Designing a minibinder against ribosomal protein bS6

The target is small ribosomal subunit protein bS6 from Spirochaetaceae.

Target sequence: MRTYEAACVFKAEEEKYQASREEVLKVLKELGAESIKEHDMAVRTLAYQIEGELQAHYLVFEFKMDPASAHQIEDRVKYFDDLLRILVTRQDD

Starting binder sequence: NNYPDVPDDELLQMSPEEAALHIVYAAGSADQALEKYQRVAKEMRKRSPEAARELRVAFIDALHHKFLQ

Computed backbone of the complex, before any changes:
Amino acid sequence: MRTYEAACVFKAEEEKYQASREEVLKVLKELGAESIKEHDMAVRTLAYQIEGELQAHYLVFEFKMDPASAHQIEDRVKYFDDLLRILVTRQDD
Amino acid sequence: NNYPDVPDDELLQMSPEEAALHIVYAAGSADQALEKYQRVAKEMRKRSPEAARELRVAFIDALHHKFLQ
């Protein structure tokens, strides 16, 4: 078991954010995540959008998981339409 | 060269947003950026867990813009 963070960028609409947050959380639990902690980084404007204002809800999940399972997270969530970006990194502390 | 490769201790004295830009735009690959991010984030977390989380938010935006767009 190692400590990981999953930085997630969700669509900002409240219902979409909550639903997709729950979908990611379910995947983490299915992969054996323990001690899950959420760091809500709030709704922020996306720096890369050119047309119209697009905001996103940033959330960092912190959890413990075995490395083999942690490597599966991004593939398991890649088709979630309301999850715009995800980055999973191992934390040594 | 607006974002030279600088030592980790210089990055720790920057704002999290500025440090993220330096880490990403000085890197030659996403993997290289990730390696340096992890070292800097570990040290920044010791000083301020909040600053380290801000670094991560800025890092994911910059990383995707440079390497995954």

All structures and binding effects described here are computed, and experiments would be needed to confirm them.

Round 1. The binder receives Q38->R in helix 3 and I60->V in helix 4. Q38 grazes target T89 and R90, while I60 rests against target A7, V9, R85, I86 and L87. The variant's predicted grip is about as tight as before, so the starting design remains the incumbent, the best so far. R38 only brushes R90, and the shorter V60 keeps just L87. The contacts do not explain why this loss costs so little.

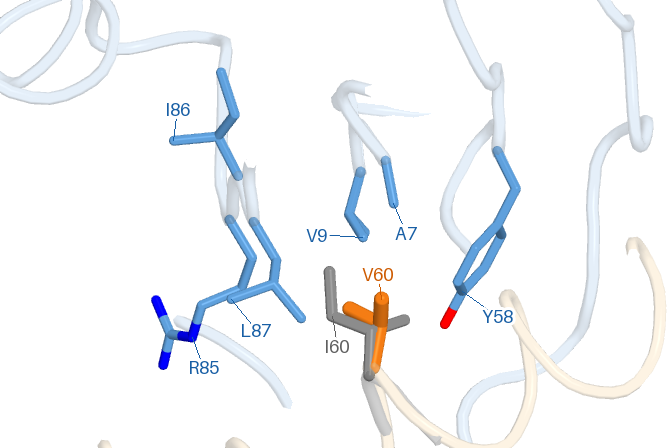
I60->V near target A7, V9 and L87, with the old side chain gray, the new one orange and target residues blue. Throughout, dashed lines are the polar contacts of just the one model drawn; the text counts only contacts that most of the models share.

Round 2. Q38->R is paired with V57->I in helix 4, where the valine lies against target M41, R44 and Y58. Predicted affinity stands level with the incumbent's, and neither change is kept. I57 meets the same residues and R38 stays marginal, so the pair seems to add little.

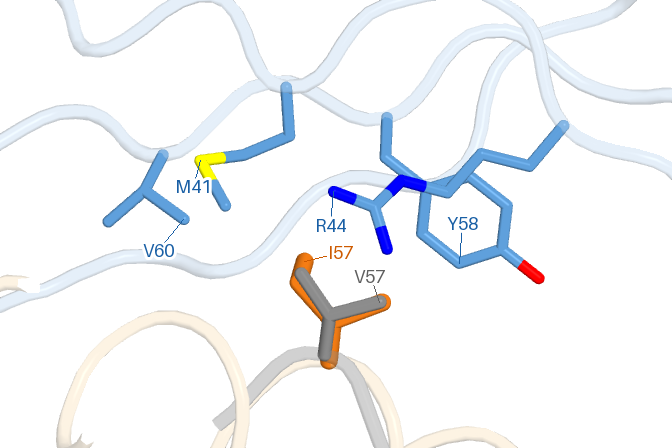
V57->I beside target M41, R44 and Y58.

Round 3. I60->V is combined with H64->F, also in helix 4. I60 covers the target strands around A7 and L87, and H64 touches target R85. Incorporating both is not expected to alter affinity appreciably, and the incumbent stays. F64 spreads over R85, I86 and L87, while V60 retains only A7 and L87. A gain may offset a loss, or both effects may be small.

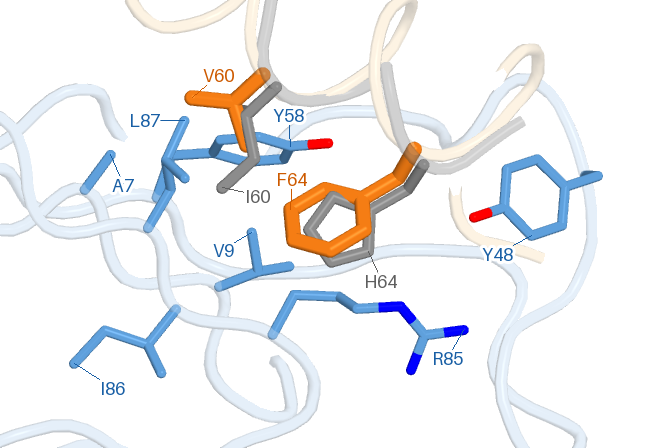
I60->V and H64->F among target A7, V9, R85, I86 and L87.

Round 4. The change is R56->L in helix 4. The arginine makes a salt bridge with target E5, hydrogen bonds to T89 and the backbone of E5 and L87, and lies against A7. For predicted binding, the change is strongly beneficial, and this variant becomes the incumbent. L56 nestles against target E5, A7 and V60, and binder Y37 now reaches target T89. Burying a charge means stripping away its water, and arginine's polar bonds probably fail to repay that cost in this partly nonpolar spot.

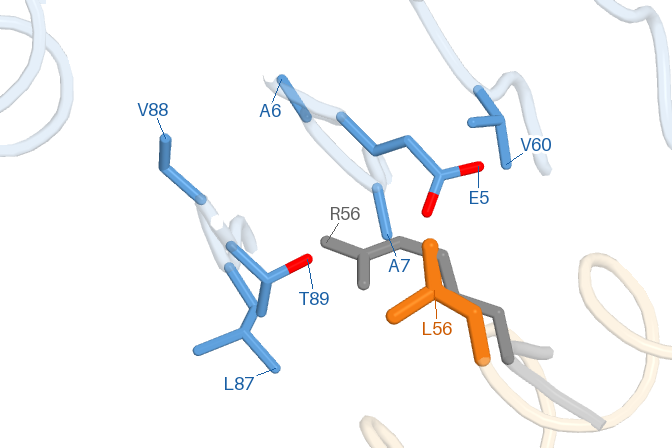
R56->L amid target E5, A7, V60, L87 and T89.

Round 5. Q38->I and V57->K come together. Q38 skims target T89 and R90, and V57 sits on target M41 and Y58. The modelled grip is far looser than before, and both are discarded. I38 hardly reaches R90. K57 leaves M41, lying against target R44 and Y58 and hydrogen bonding to the T45 backbone, while binder R45 loses target Q91. A positive charge beside R44 is a plausible culprit, though its effect is not isolated.

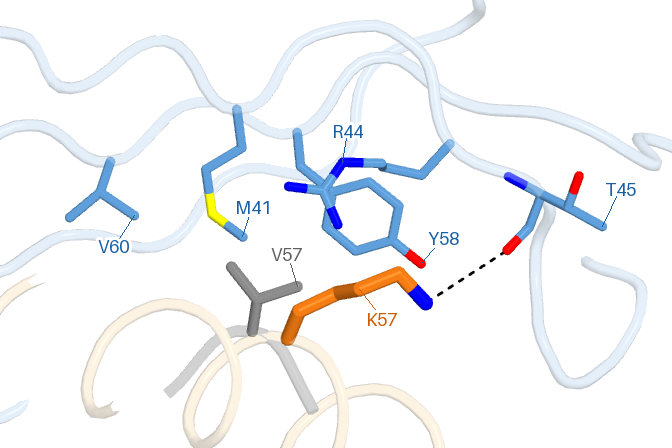
V57->K near target M41, R44, T45 and Y58.

Round 6. H65->R replaces a helix 4 histidine that leans on Y48, in a target loop. Computed affinity is about equal to the incumbent's, which is retained. R65 also leans on Y48, suggesting that this contact does not specifically need histidine.

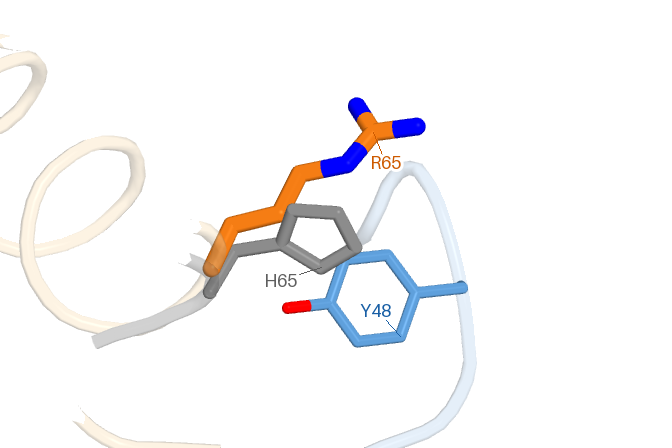
H65->R next to target Y48.

Round 7. V57->I is tried alone, at the valine touching target M41 and Y58. Incorporating it is predicted to leave affinity much the same, and it is not adopted. The extra carbon brings in target R44, apparently too small an addition to matter by itself.

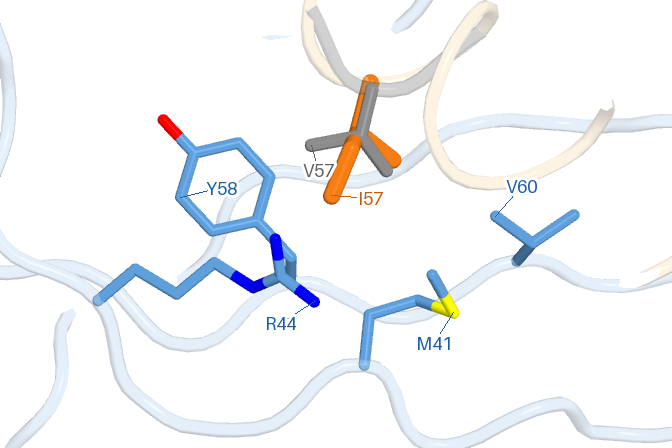
V57->I with target M41, R44, Y58 and V60.

Round 8. L34->V in helix 3 accompanies H65->L. L34 contacts target L87, and H65 contacts target Y48. For modelled binding, the pair is neutral, so the incumbent stands. V34 has no lasting contact with the target, while L65 keeps Y48. Leucine's reach at position 34 may therefore be dispensable.

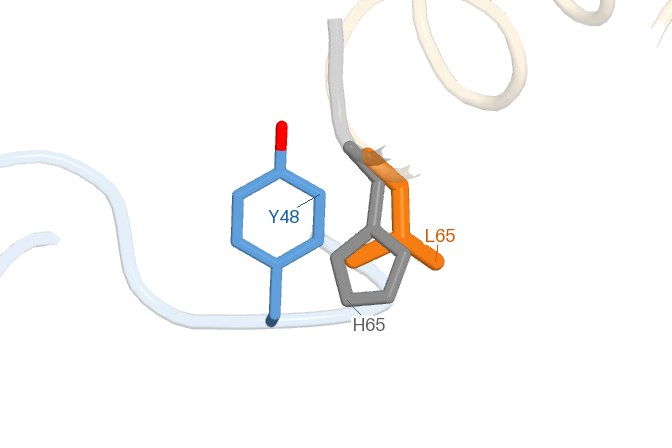
H65->L alongside target Y48.

Round 9. V57->I is joined by H64->F. V57 rests on target M41 and Y58, and H64 lies against target R85 and hydrogen bonds to it. The predicted grip is tighter than before, and both changes enter the incumbent. I57 adds target R44, and F64 gives up the hydrogen bond but covers R85 and I86. Broader nonpolar packing is the likely benefit. Since V57->I alone is neutral, the phenylalanine seems to contribute, but it may need the isoleucine.

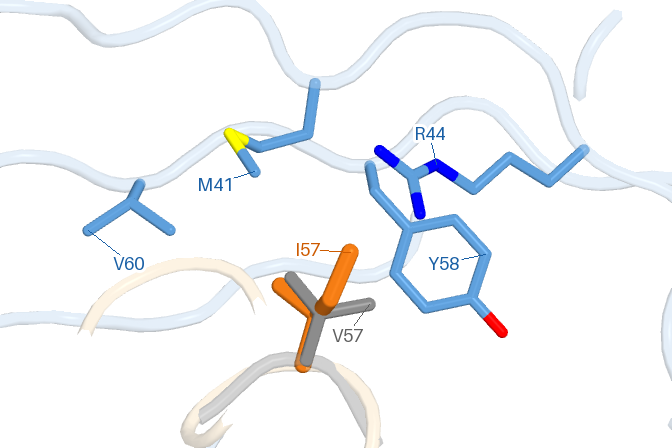
V57->I against target M41, R44 and Y58.

Round 10. Helix 3 receives Y37->V and Q38->Y. Y37 lies on target T89, and Q38 just reaches T89 and R90. Predicted affinity falls below the incumbent's, and the pair is dropped. Y38 settles against R90, but V37 loses steady contact, and binder L56 slips off target A7 and V60. Removing the ring at 37 may unsettle nearby packing, although either change could be responsible.

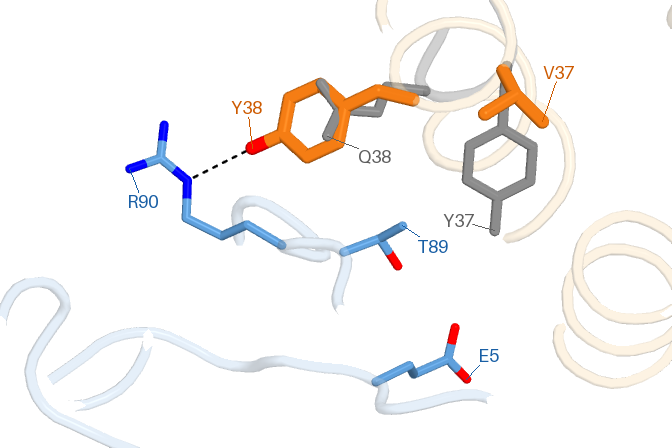
Y37->V and Q38->Y near target E5, T89 and R90.

Round 11. R53->Q and H65->Y both fall in helix 4. R53 lies along target H39 and M41, and H65 meets target Y48. Incorporating them is expected to reduce affinity, so neither is kept. Both new residues keep the same partners, leaving the decline unexplained by contacts.

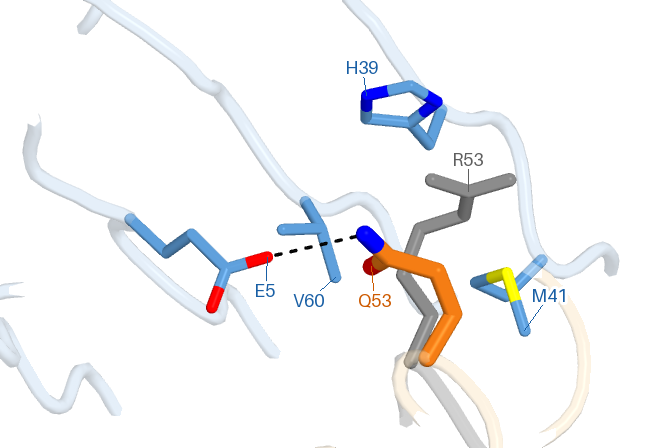
R53->Q beside target H39 and M41.

Round 12. L56->E replaces the leucine lodged against target E5, A7 and V60. For predicted binding, this is detrimental, and leucine stays. E56 keeps those neighbours but puts a negative charge close to E5, and binder R45 loses its salt bridge to that residue. Repulsion and charge burial probably both contribute.

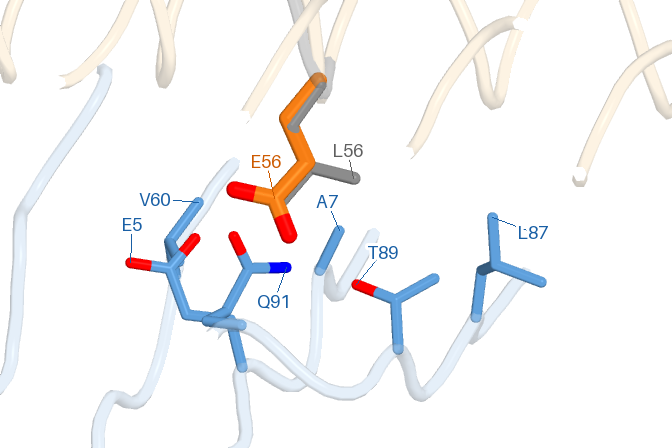
L56->E among target E5, A7 and V60.

Round 13. F64->E replaces the ring covering target R85 and I86. The computed grip is looser than before, and the incumbent is unchanged. E64 forms a salt bridge with R85 but misses I86, and binder L63 loses target L87. The ion pair seems a poor substitute for nonpolar coverage.

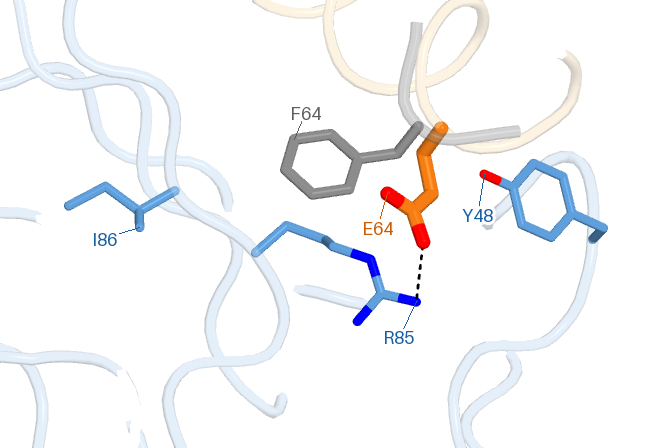
F64->E near target R85 and I86.

Round 14. The changes are Y37->W, where tyrosine touches target T89, and F59->W in helix 4, where phenylalanine touches target L87. Predicted affinity stands far below the incumbent's, and both are rejected. Each tryptophan keeps its partner, but binder L34 loses L87 and binder I60 loses target V9 and R85. One or both larger rings may prop the surfaces apart.

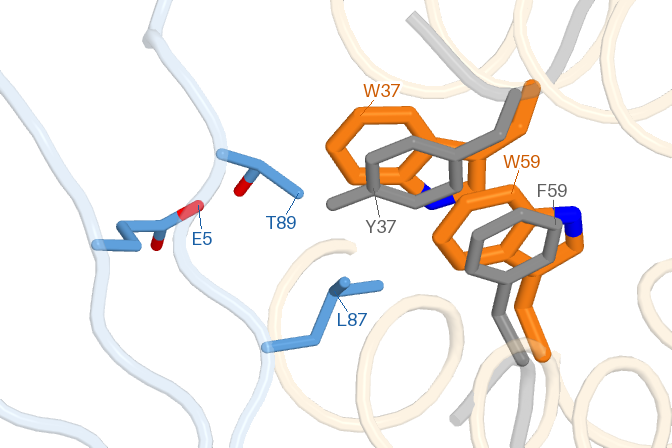
Y37->W and F59->W by target L87 and T89.

Round 15. I57->L comes with F64->H. I57 contacts target M41, R44 and Y58, and F64 contacts target R85 and I86. Incorporating the pair is predicted to lower affinity, so the incumbent holds. L57 keeps the same partners, while H64 regains its hydrogen bond to R85 but lacks I86, and binder I60 loses target V9. This fits a preference for phenylalanine at 64, though leucine's different branching could also matter.

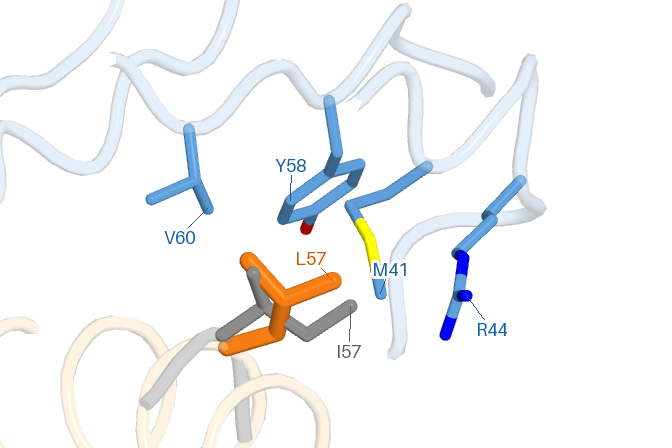
I57->L with target M41, R44 and Y58.

Round 16. I60->V and H65->A shorten the side chains facing the target's A7, V9 and R85 to L87 patch and its Y48, respectively. For computed binding, the pair is neutral and is not carried forward. V60 keeps only L87, and A65 still touches Y48. Neither position appears to demand its full bulk.

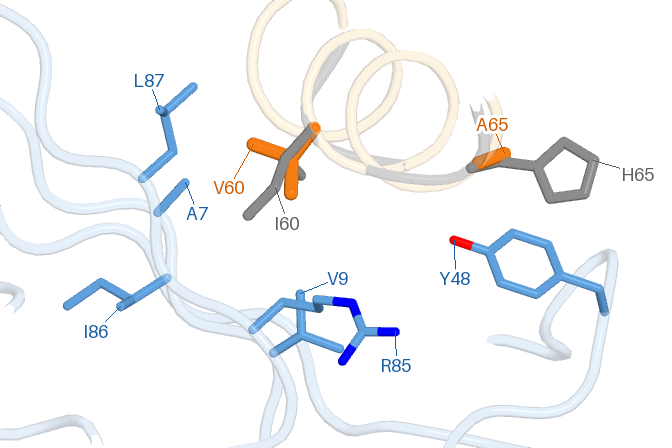
I60->V and H65->A near target A7, V9, Y48 and L87.

Round 17. L56->K alters the leucine set against target E5, A7 and V60. The predicted grip is looser than before, and leucine is retained. K56 gains a salt bridge with E5 and a hydrogen bond to target T89, but misses V60, and binder R45 loses its own bridge to E5. With arginine, glutamate and lysine all trailing leucine, the site appears to disfavor either charge.

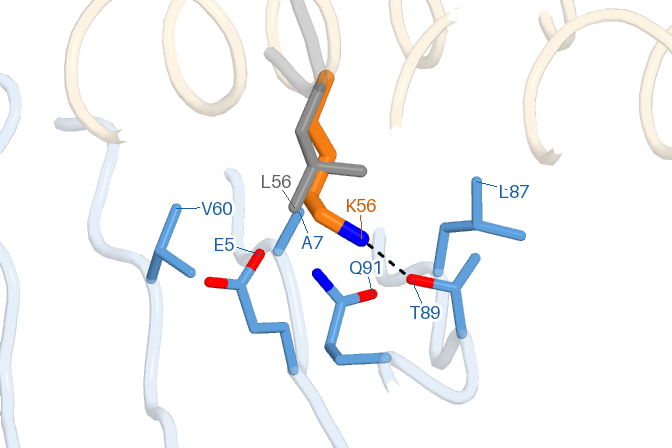
L56->K amid target E5, A7, V60 and T89.

The best design is the one from round 9. It carries R56->L, V57->I and H64->F and is predicted to bind far better than the start, with a confidently modelled interface.

Final binder sequence: NNYPDVPDDELLQMSPEEAALHIVYAAGSADQALEKYQRVAKEMRKRSPEAARELLIAFIDALFHKFLQ

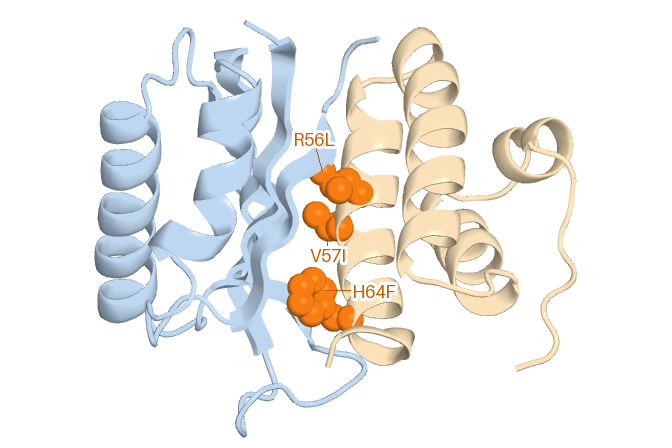
The final complex, with the target pale blue, the binder pale orange and side chains that differ from the start as orange spheres.

The predictions favor a binder that lays nonpolar side chains from helix 4 across the target's strands. The clearest preference is leucine at binder position 56, against target E5, A7 and V60. Isoleucine at 57, on target M41, R44 and Y58, is favored together with phenylalanine at 64, on target R85 and I86. Position 60 accepts isoleucine or valine, and 65 tolerates arginine, leucine or alanine.

Binder Y37, R53 and F59 are best left in place, though the evidence comes only from paired changes. The predictions argue against charges at 56 and glutamate at 64, even where a salt bridge forms, and more tentatively against lysine at 57 and tryptophans at 37 and 59 together.